# Fitting a minibinder to a PRC-barrel surface

A site that interleaves charged and nonpolar side chains poses a chemical problem: a binder must cover the greasy groups without stripping water from charges or backbone groups that it leaves unpaired. Our target, a PRC-barrel domain-containing protein from Bacillota, presents such a site to a 68-residue minibinder.

Target sequence: MLKISELRLHDVINVIDGKRLGMIRDIDIDVETGRVKSIILPGNTRFFNFLTKNEEVVVPWEKIVKIGVDVILVELSSTSQLQLK

Starting binder: PNWPRTITLKKLKSMTIEQLKELAEYSMRNFPDWKKIMRETKKDPKKLPGEVGYLYVIFDIIEEKENQ

The two are predicted to dock like this:
């Protein structure tokens, strides 16, 4: 059984471009179904950092390709995975 | 209680044991197969926690708070 606390220790890597997205900041859970809805990653602080807090990248659970021993592989296209706050 | 549609891990860790128990009871009423799903998740260590992950998280947090 894989615990949620163990997921936070993994680096997240986007398989589309090979970029390291960082580690999980938070996990969003659907209370009605009890399922993990998305993982929340650190965003790019350079964009809008003086007007808003850091943008967070929200990765839907369905976009997780594999959870390995040391890494989590996700599949993100550039446009739909960026969340502007 | 009127629970939000989604909740974050950070929020769960900030809740009291009583609030966590209320949320767990609410979820078990609205998610009637939860016992079966928890058994299946426990038997398969590679299974992602997506289907029942937060009930395990809630119970782990409660246990941690009770041991402190």

All structures and binding changes here are computed predictions, not laboratory observations. Each trial makes one substitution in the incumbent, the best design so far, and only an improvement is carried forward.

## The target strand around Ile29 and the adjoining loop

Trial 1 is T6I, and this variant may well bind more tightly than the start, by prediction. With threonine, the binder has no reliably modelled position on the target. With isoleucine it settles, and Ile6 rests against target Asp28, Ile29, Asp30 and Lys37. Isoleucine plausibly suits the binder's strand while covering the carbon portions of these mostly charged neighbours. T6I is carried forward.

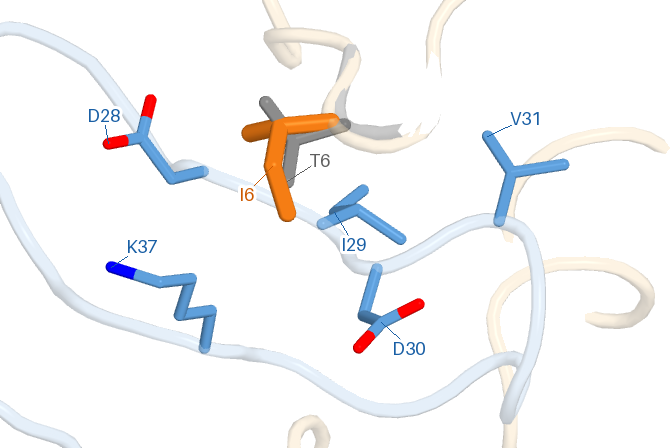
T6I, with the old side chain gray, the new one orange, and target Asp28 to Val31 and Lys37 blue. In every panel, a dashed line is a polar contact in that particular model; the description keeps to bonds found in a majority of the models.

If the binder takes N30R in trial 2, it is expected to bind about as strongly. Binder Asn30 has no lasting partner, whereas arginine hydrogen-bonds to the backbone of target Val31 and forms a salt bridge with Glu32. The cost of ordering and desolvating arginine may cancel the gain, and Asn30 stays.

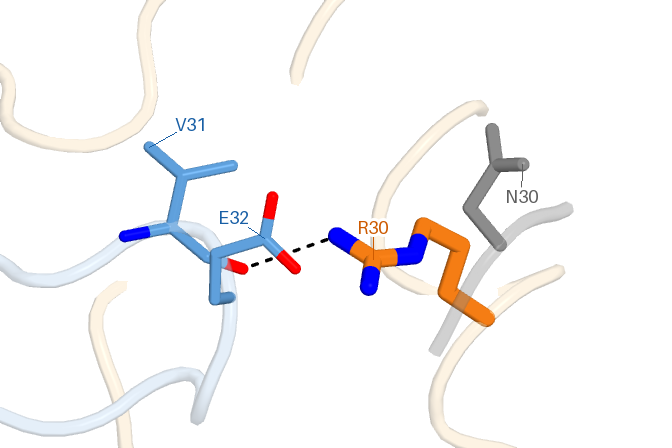
N30R beside target Val31 and Glu32.

When trial 3 puts F31Y into the binder, predicted affinity falls. Phe31, in a binder loop, lies against target Val31 and Glu32, but the tyrosine variant cannot be placed with confidence. The added hydroxyl may make the side chain too long for this spot.

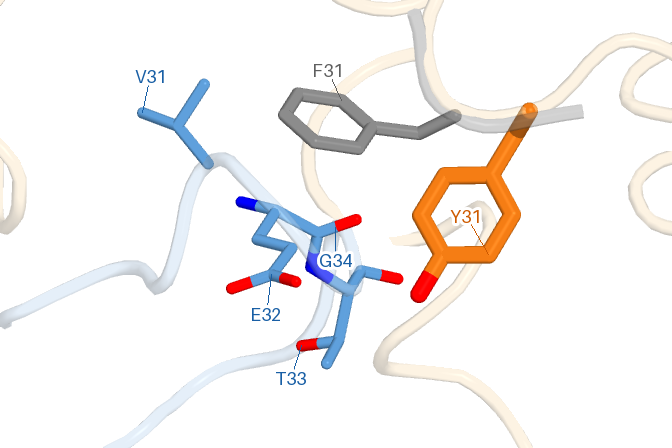
F31Y laid onto the earlier design's pose, near target Val31 to Gly34.

Trial 4, I6M, is a predicted regression from the incumbent. The packing of binder Ile6 across the target strand gives way to an uncertain binding mode. Methionine is also nonpolar, so its flexible, unbranched shape is the likelier difficulty.

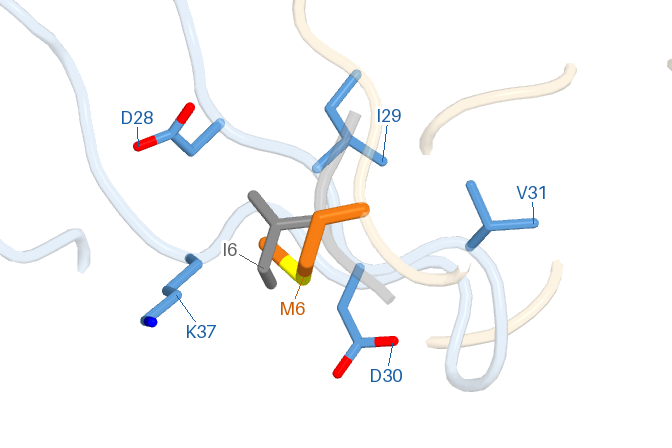
I6M beside target Asp28 to Val31 and Lys37.

## The target's N-terminus and the Glu32 loop

Taken alone, D60L in trial 5 is predicted to bind far less tightly than the incumbent. Binder Asp60 only grazes target Lys3, yet with leucine no dependable complex emerges. So light a contact hardly explains the loss, though an acid may suit the nearby positive charge.

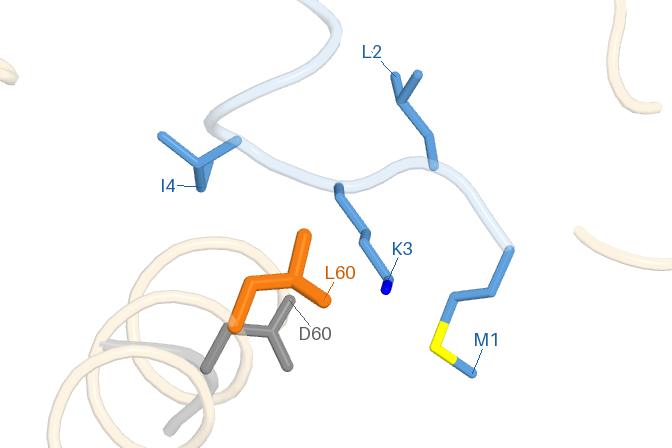
D60L near target Met1 to Ile4.

With F31H in trial 6, the binder is expected to hold the target about as strongly. Histidine trades phenylalanine's contacts for a hydrogen bond to the backbone of target Glu32 and packing against Thr33, while binder Pro49 leaves target Leu7. Polarity alone therefore seems not to be tyrosine's problem. Phe31 stays.

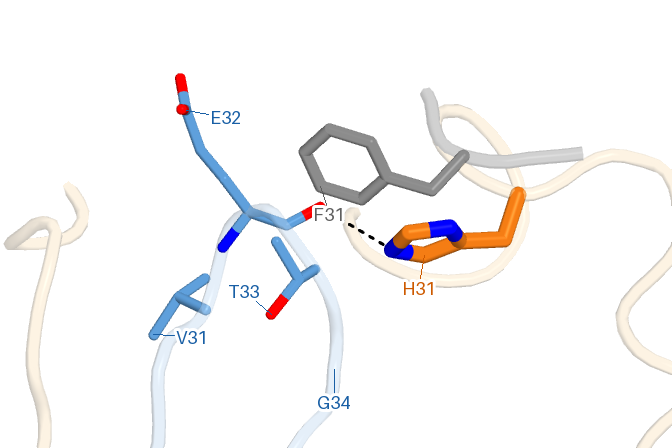
F31H near target Val31 to Gly34, with the old binder laid onto the new pose.

When D60E goes in for trial 7, computed affinity holds. The longer acid lies against target Lys3 and hydrogen-bonds to Ser5, including its backbone. Binder Leu9 gains target Arg8, but binder Tyr26 loses target Val31. Set beside D60L, this suggests that charge or polarity matters more than reach. Asp60 stays.

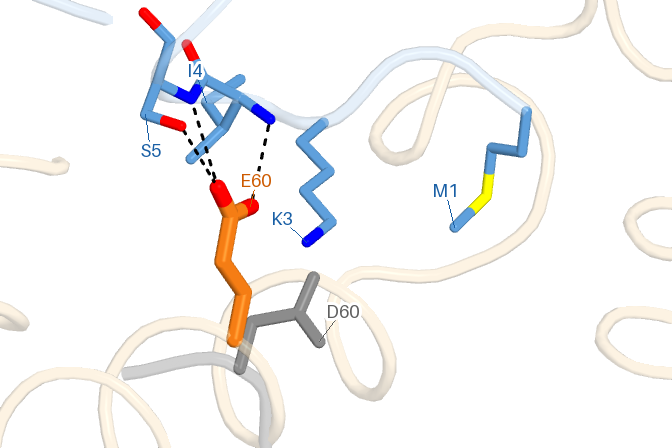
D60E near target Met1, Lys3, Ile4 and Ser5.

Trial 8, S27Q, brings no clear predicted change from the incumbent. Binder Ser27 brushes target Val31, and glutamine extends that faint touch through Gly34. Binder Gly50 gains a backbone hydrogen bond with target Val36, while binder Pro49 loses target Leu7. Little extra surface seems to be buried, and Ser27 stays.

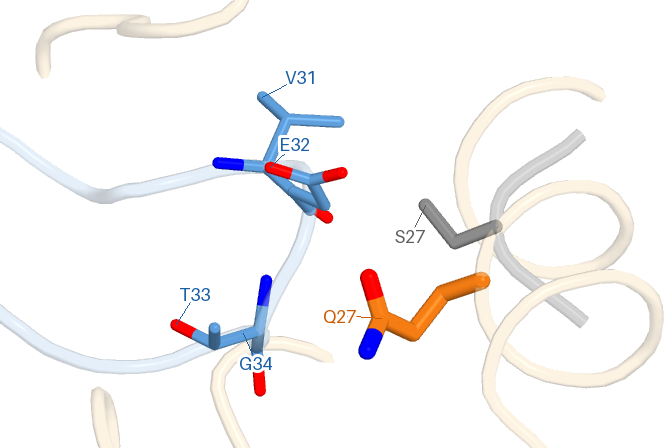
S27Q beside target Val31 to Gly34.

## The binder's strand

The T8M variant of trial 9 may well bind far less tightly, according to the prediction. Binder Thr8 sits against target Asp26, whereas methionine leaves the complex without a trustworthy arrangement. A short, polar, β-branched residue probably suits both the strand and its acidic neighbour better.

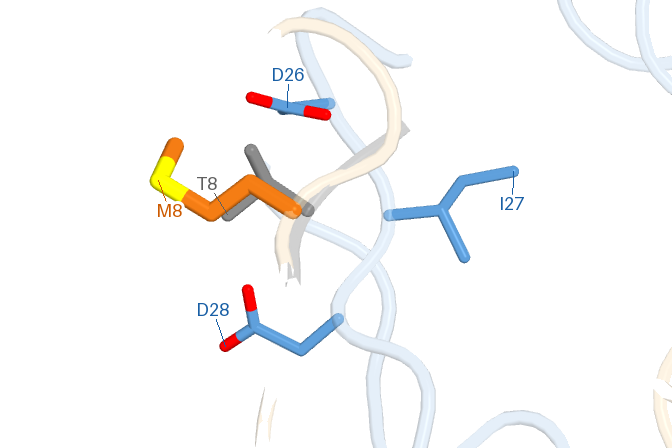
T8M beside target Asp26, Ile27 and Asp28.

If the binder takes I6L in trial 10, it is expected to bind less strongly. Leucine keeps target Asp30 and Lys37 but loses Asp28 and Ile29. Threonine is β-branched but polar, and leucine and methionine are nonpolar but lack that branch. Position 6 appears to need both properties, and Ile6 stays.

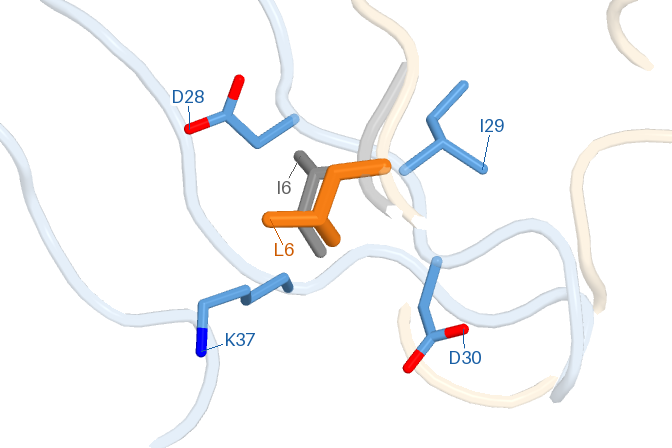
I6L beside target Asp28, Ile29, Asp30 and Lys37.

## The surface around target Gly34

When trial 11 puts Y54L into the binder, predicted affinity rises sharply. Both residues nestle against target Ile29, Val31 and Gly34 and make a backbone hydrogen bond with Gly34. The differences lie elsewhere: binder Val57 reaches target Ile29, and binder Asp60 hydrogen-bonds to the backbone of target Ile4, although binder Pro49 loses target Leu7. The smaller side chain may let its whole helix seat more closely. Y54L joins T6I in the incumbent.

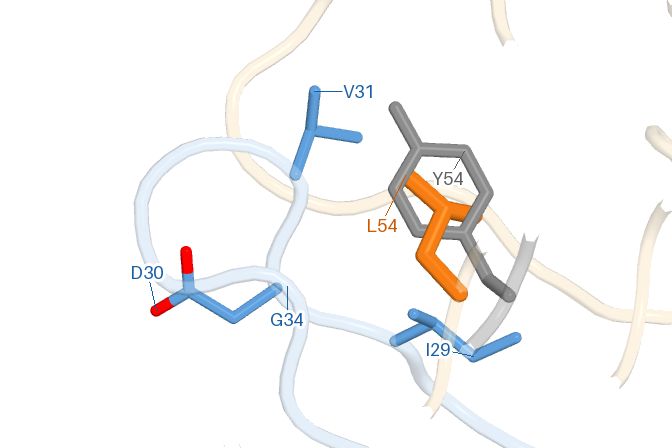
Y54L beside target Ile29, Asp30, Val31 and Gly34.

Trial 12, G53L, is computed to be level with the new incumbent. Leucine preserves the backbone hydrogen bond to target Gly34 and adds contact with Val36. Binder Arg5 pairs with target Asp30 and binder Lys42 meets target Met1, while binder Asp60 loses target Lys3. There is evidently room for a side chain, but without a net benefit Gly53 stays.

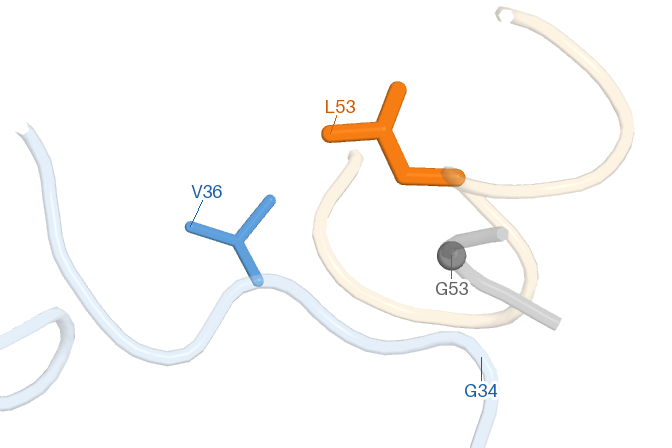
G53L beside target Gly34 and Val36.

Taken alone, E51K in trial 13 is predicted to bind about as tightly. Either side chain merely skims target Thr33, Gly34 and Arg35, which may be why reversing the charge matters little. Binder Arg5 gains a salt bridge to target Glu32, and binder Pro49 touches target Val36. Glu51 stays.

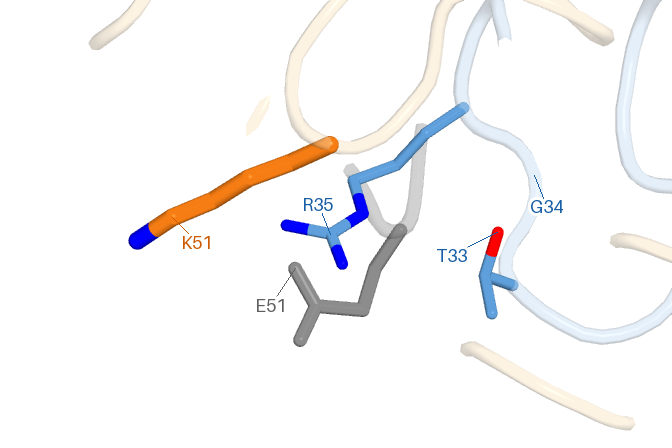
E51K near target Thr33, Gly34 and Arg35.

## The Trp61 region and the stretch from Ile29 to Val36 of the target

With L48H in trial 14, modelled binding is about as strong. Binder Leu48 leans on target Trp61, while histidine only grazes Val65, and binder Gly53 loses its bond to target Gly34. New contacts may compensate: binder Arg5, Lys13 and Pro49 reach target Glu32, Ser5 and Ile67, respectively. Leu48 stays.

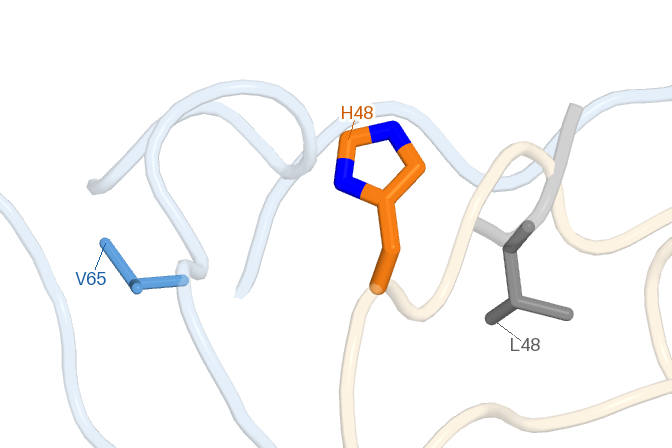
L48H near target Val65, with the old binder laid onto the new pose.

When R5E goes in for trial 15, predicted affinity holds. Glutamate gives up arginine's packing against target Glu32 and sits near the like charge of Asp30, but the backbone hydrogen bond to Val31 survives. Binder Tyr26 and Lys42 also pick up target Glu32 and Met1, respectively. The main chain may matter most here, and Arg5 stays.

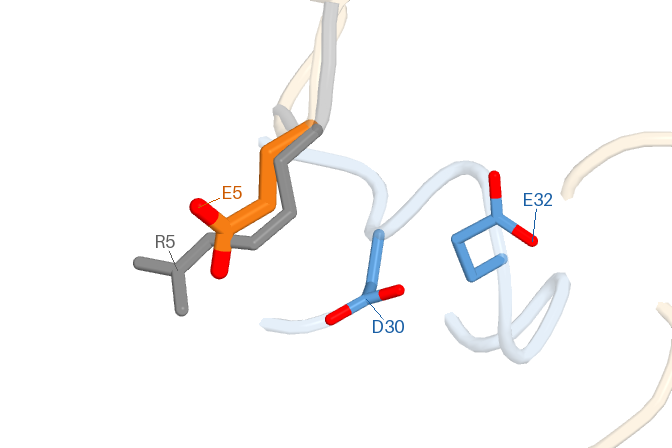
R5E beside target Asp30 and Glu32.

Trial 16, L54I, gives essentially no predicted change from the incumbent. Isoleucine covers the same target Ile29, Val31 and Gly34 and keeps the backbone bond, while binder Arg5 pairs with target Glu32. Unlike position 6, this position seems to accept either isomer. Leu54 stays.

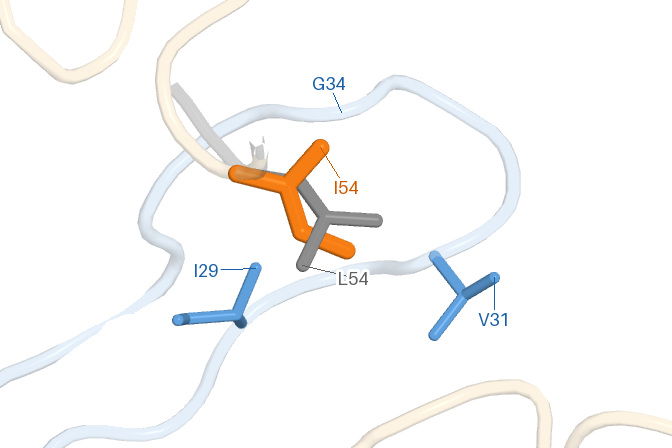
L54I beside target Ile29, Val31 and Gly34.

The P49L variant of trial 17 is predicted to bind far more tightly than the incumbent. Binder Pro49 has no persistent contact in that design, whereas leucine tucks against target Leu2, Val36 and Trp61 and makes a backbone hydrogen bond with Val36. Leucine supplies both greater nonpolar reach and the amide hydrogen that proline lacks, and either could contribute. Binder Arg5 also forms salt bridges with target Asp30 and Glu32, while binder Asp60 loses target Lys3. P49L is kept.

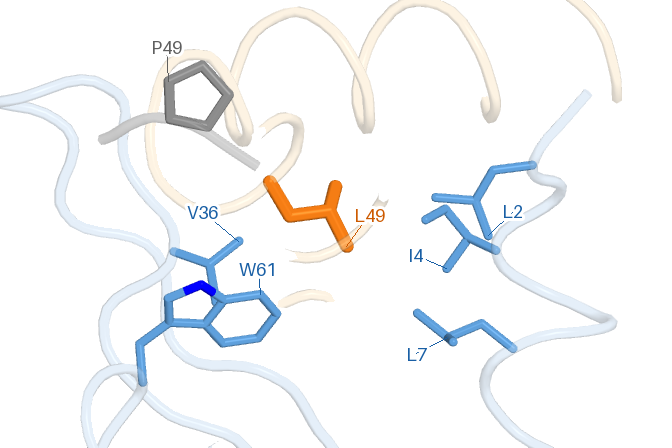
P49L among target Leu2, Ile4, Leu7, Val36 and Trp61, with the old binder laid onto the new pose.

## The whole interface

The best design overall carries T6I/P49L/Y54L and is predicted to bind far better than the start.

Final binder: PNWPRIITLKKLKSMTIEQLKELAEYSMRNFPDWKKIMRETKKDPKKLLGEVGLLYVIFDIIEEKENQ

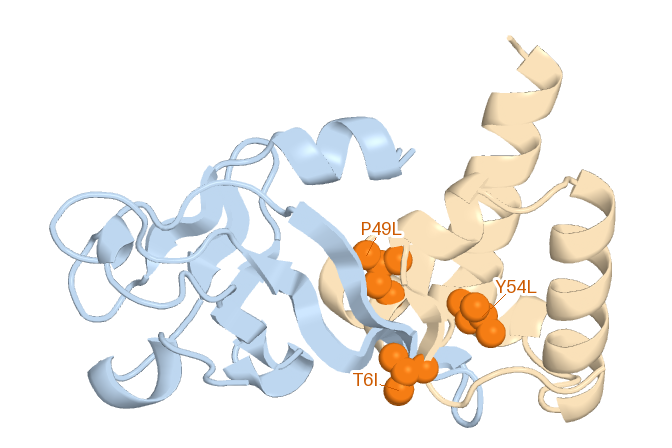
The final complex, with the target pale blue, the binder pale orange and side chains that differ from the start as orange spheres.

The predictions favor aliphatic side chains set among backbone hydrogen bonds. Binder Arg5, Ile7 and Leu9 pair with the main chain of target Val31, Ile29 and Ile27, and binder Gly53 and Leu54 with that of target Gly34. Binder Tyr56 and Val57 cover target Ile4, and binder Pro45 and Lys46 meet target Ile67, though no trial varies these four.

Three binder positions stand out. Position 6 favors isoleucine across the target strand, position 54 leucine or isoleucine over target Ile29 and Val31, and position 49 leucine against target Leu2, Val36 and Trp61. In support, the predictions favor threonine at binder position 8, an acid at 60, and phenylalanine or histidine at 31, while the charge changes tried at 5, 30 and 51 make little difference. They disfavor threonine, methionine or leucine at 6, methionine at 8, tyrosine at 31 or 54, proline at 49 and leucine at 60.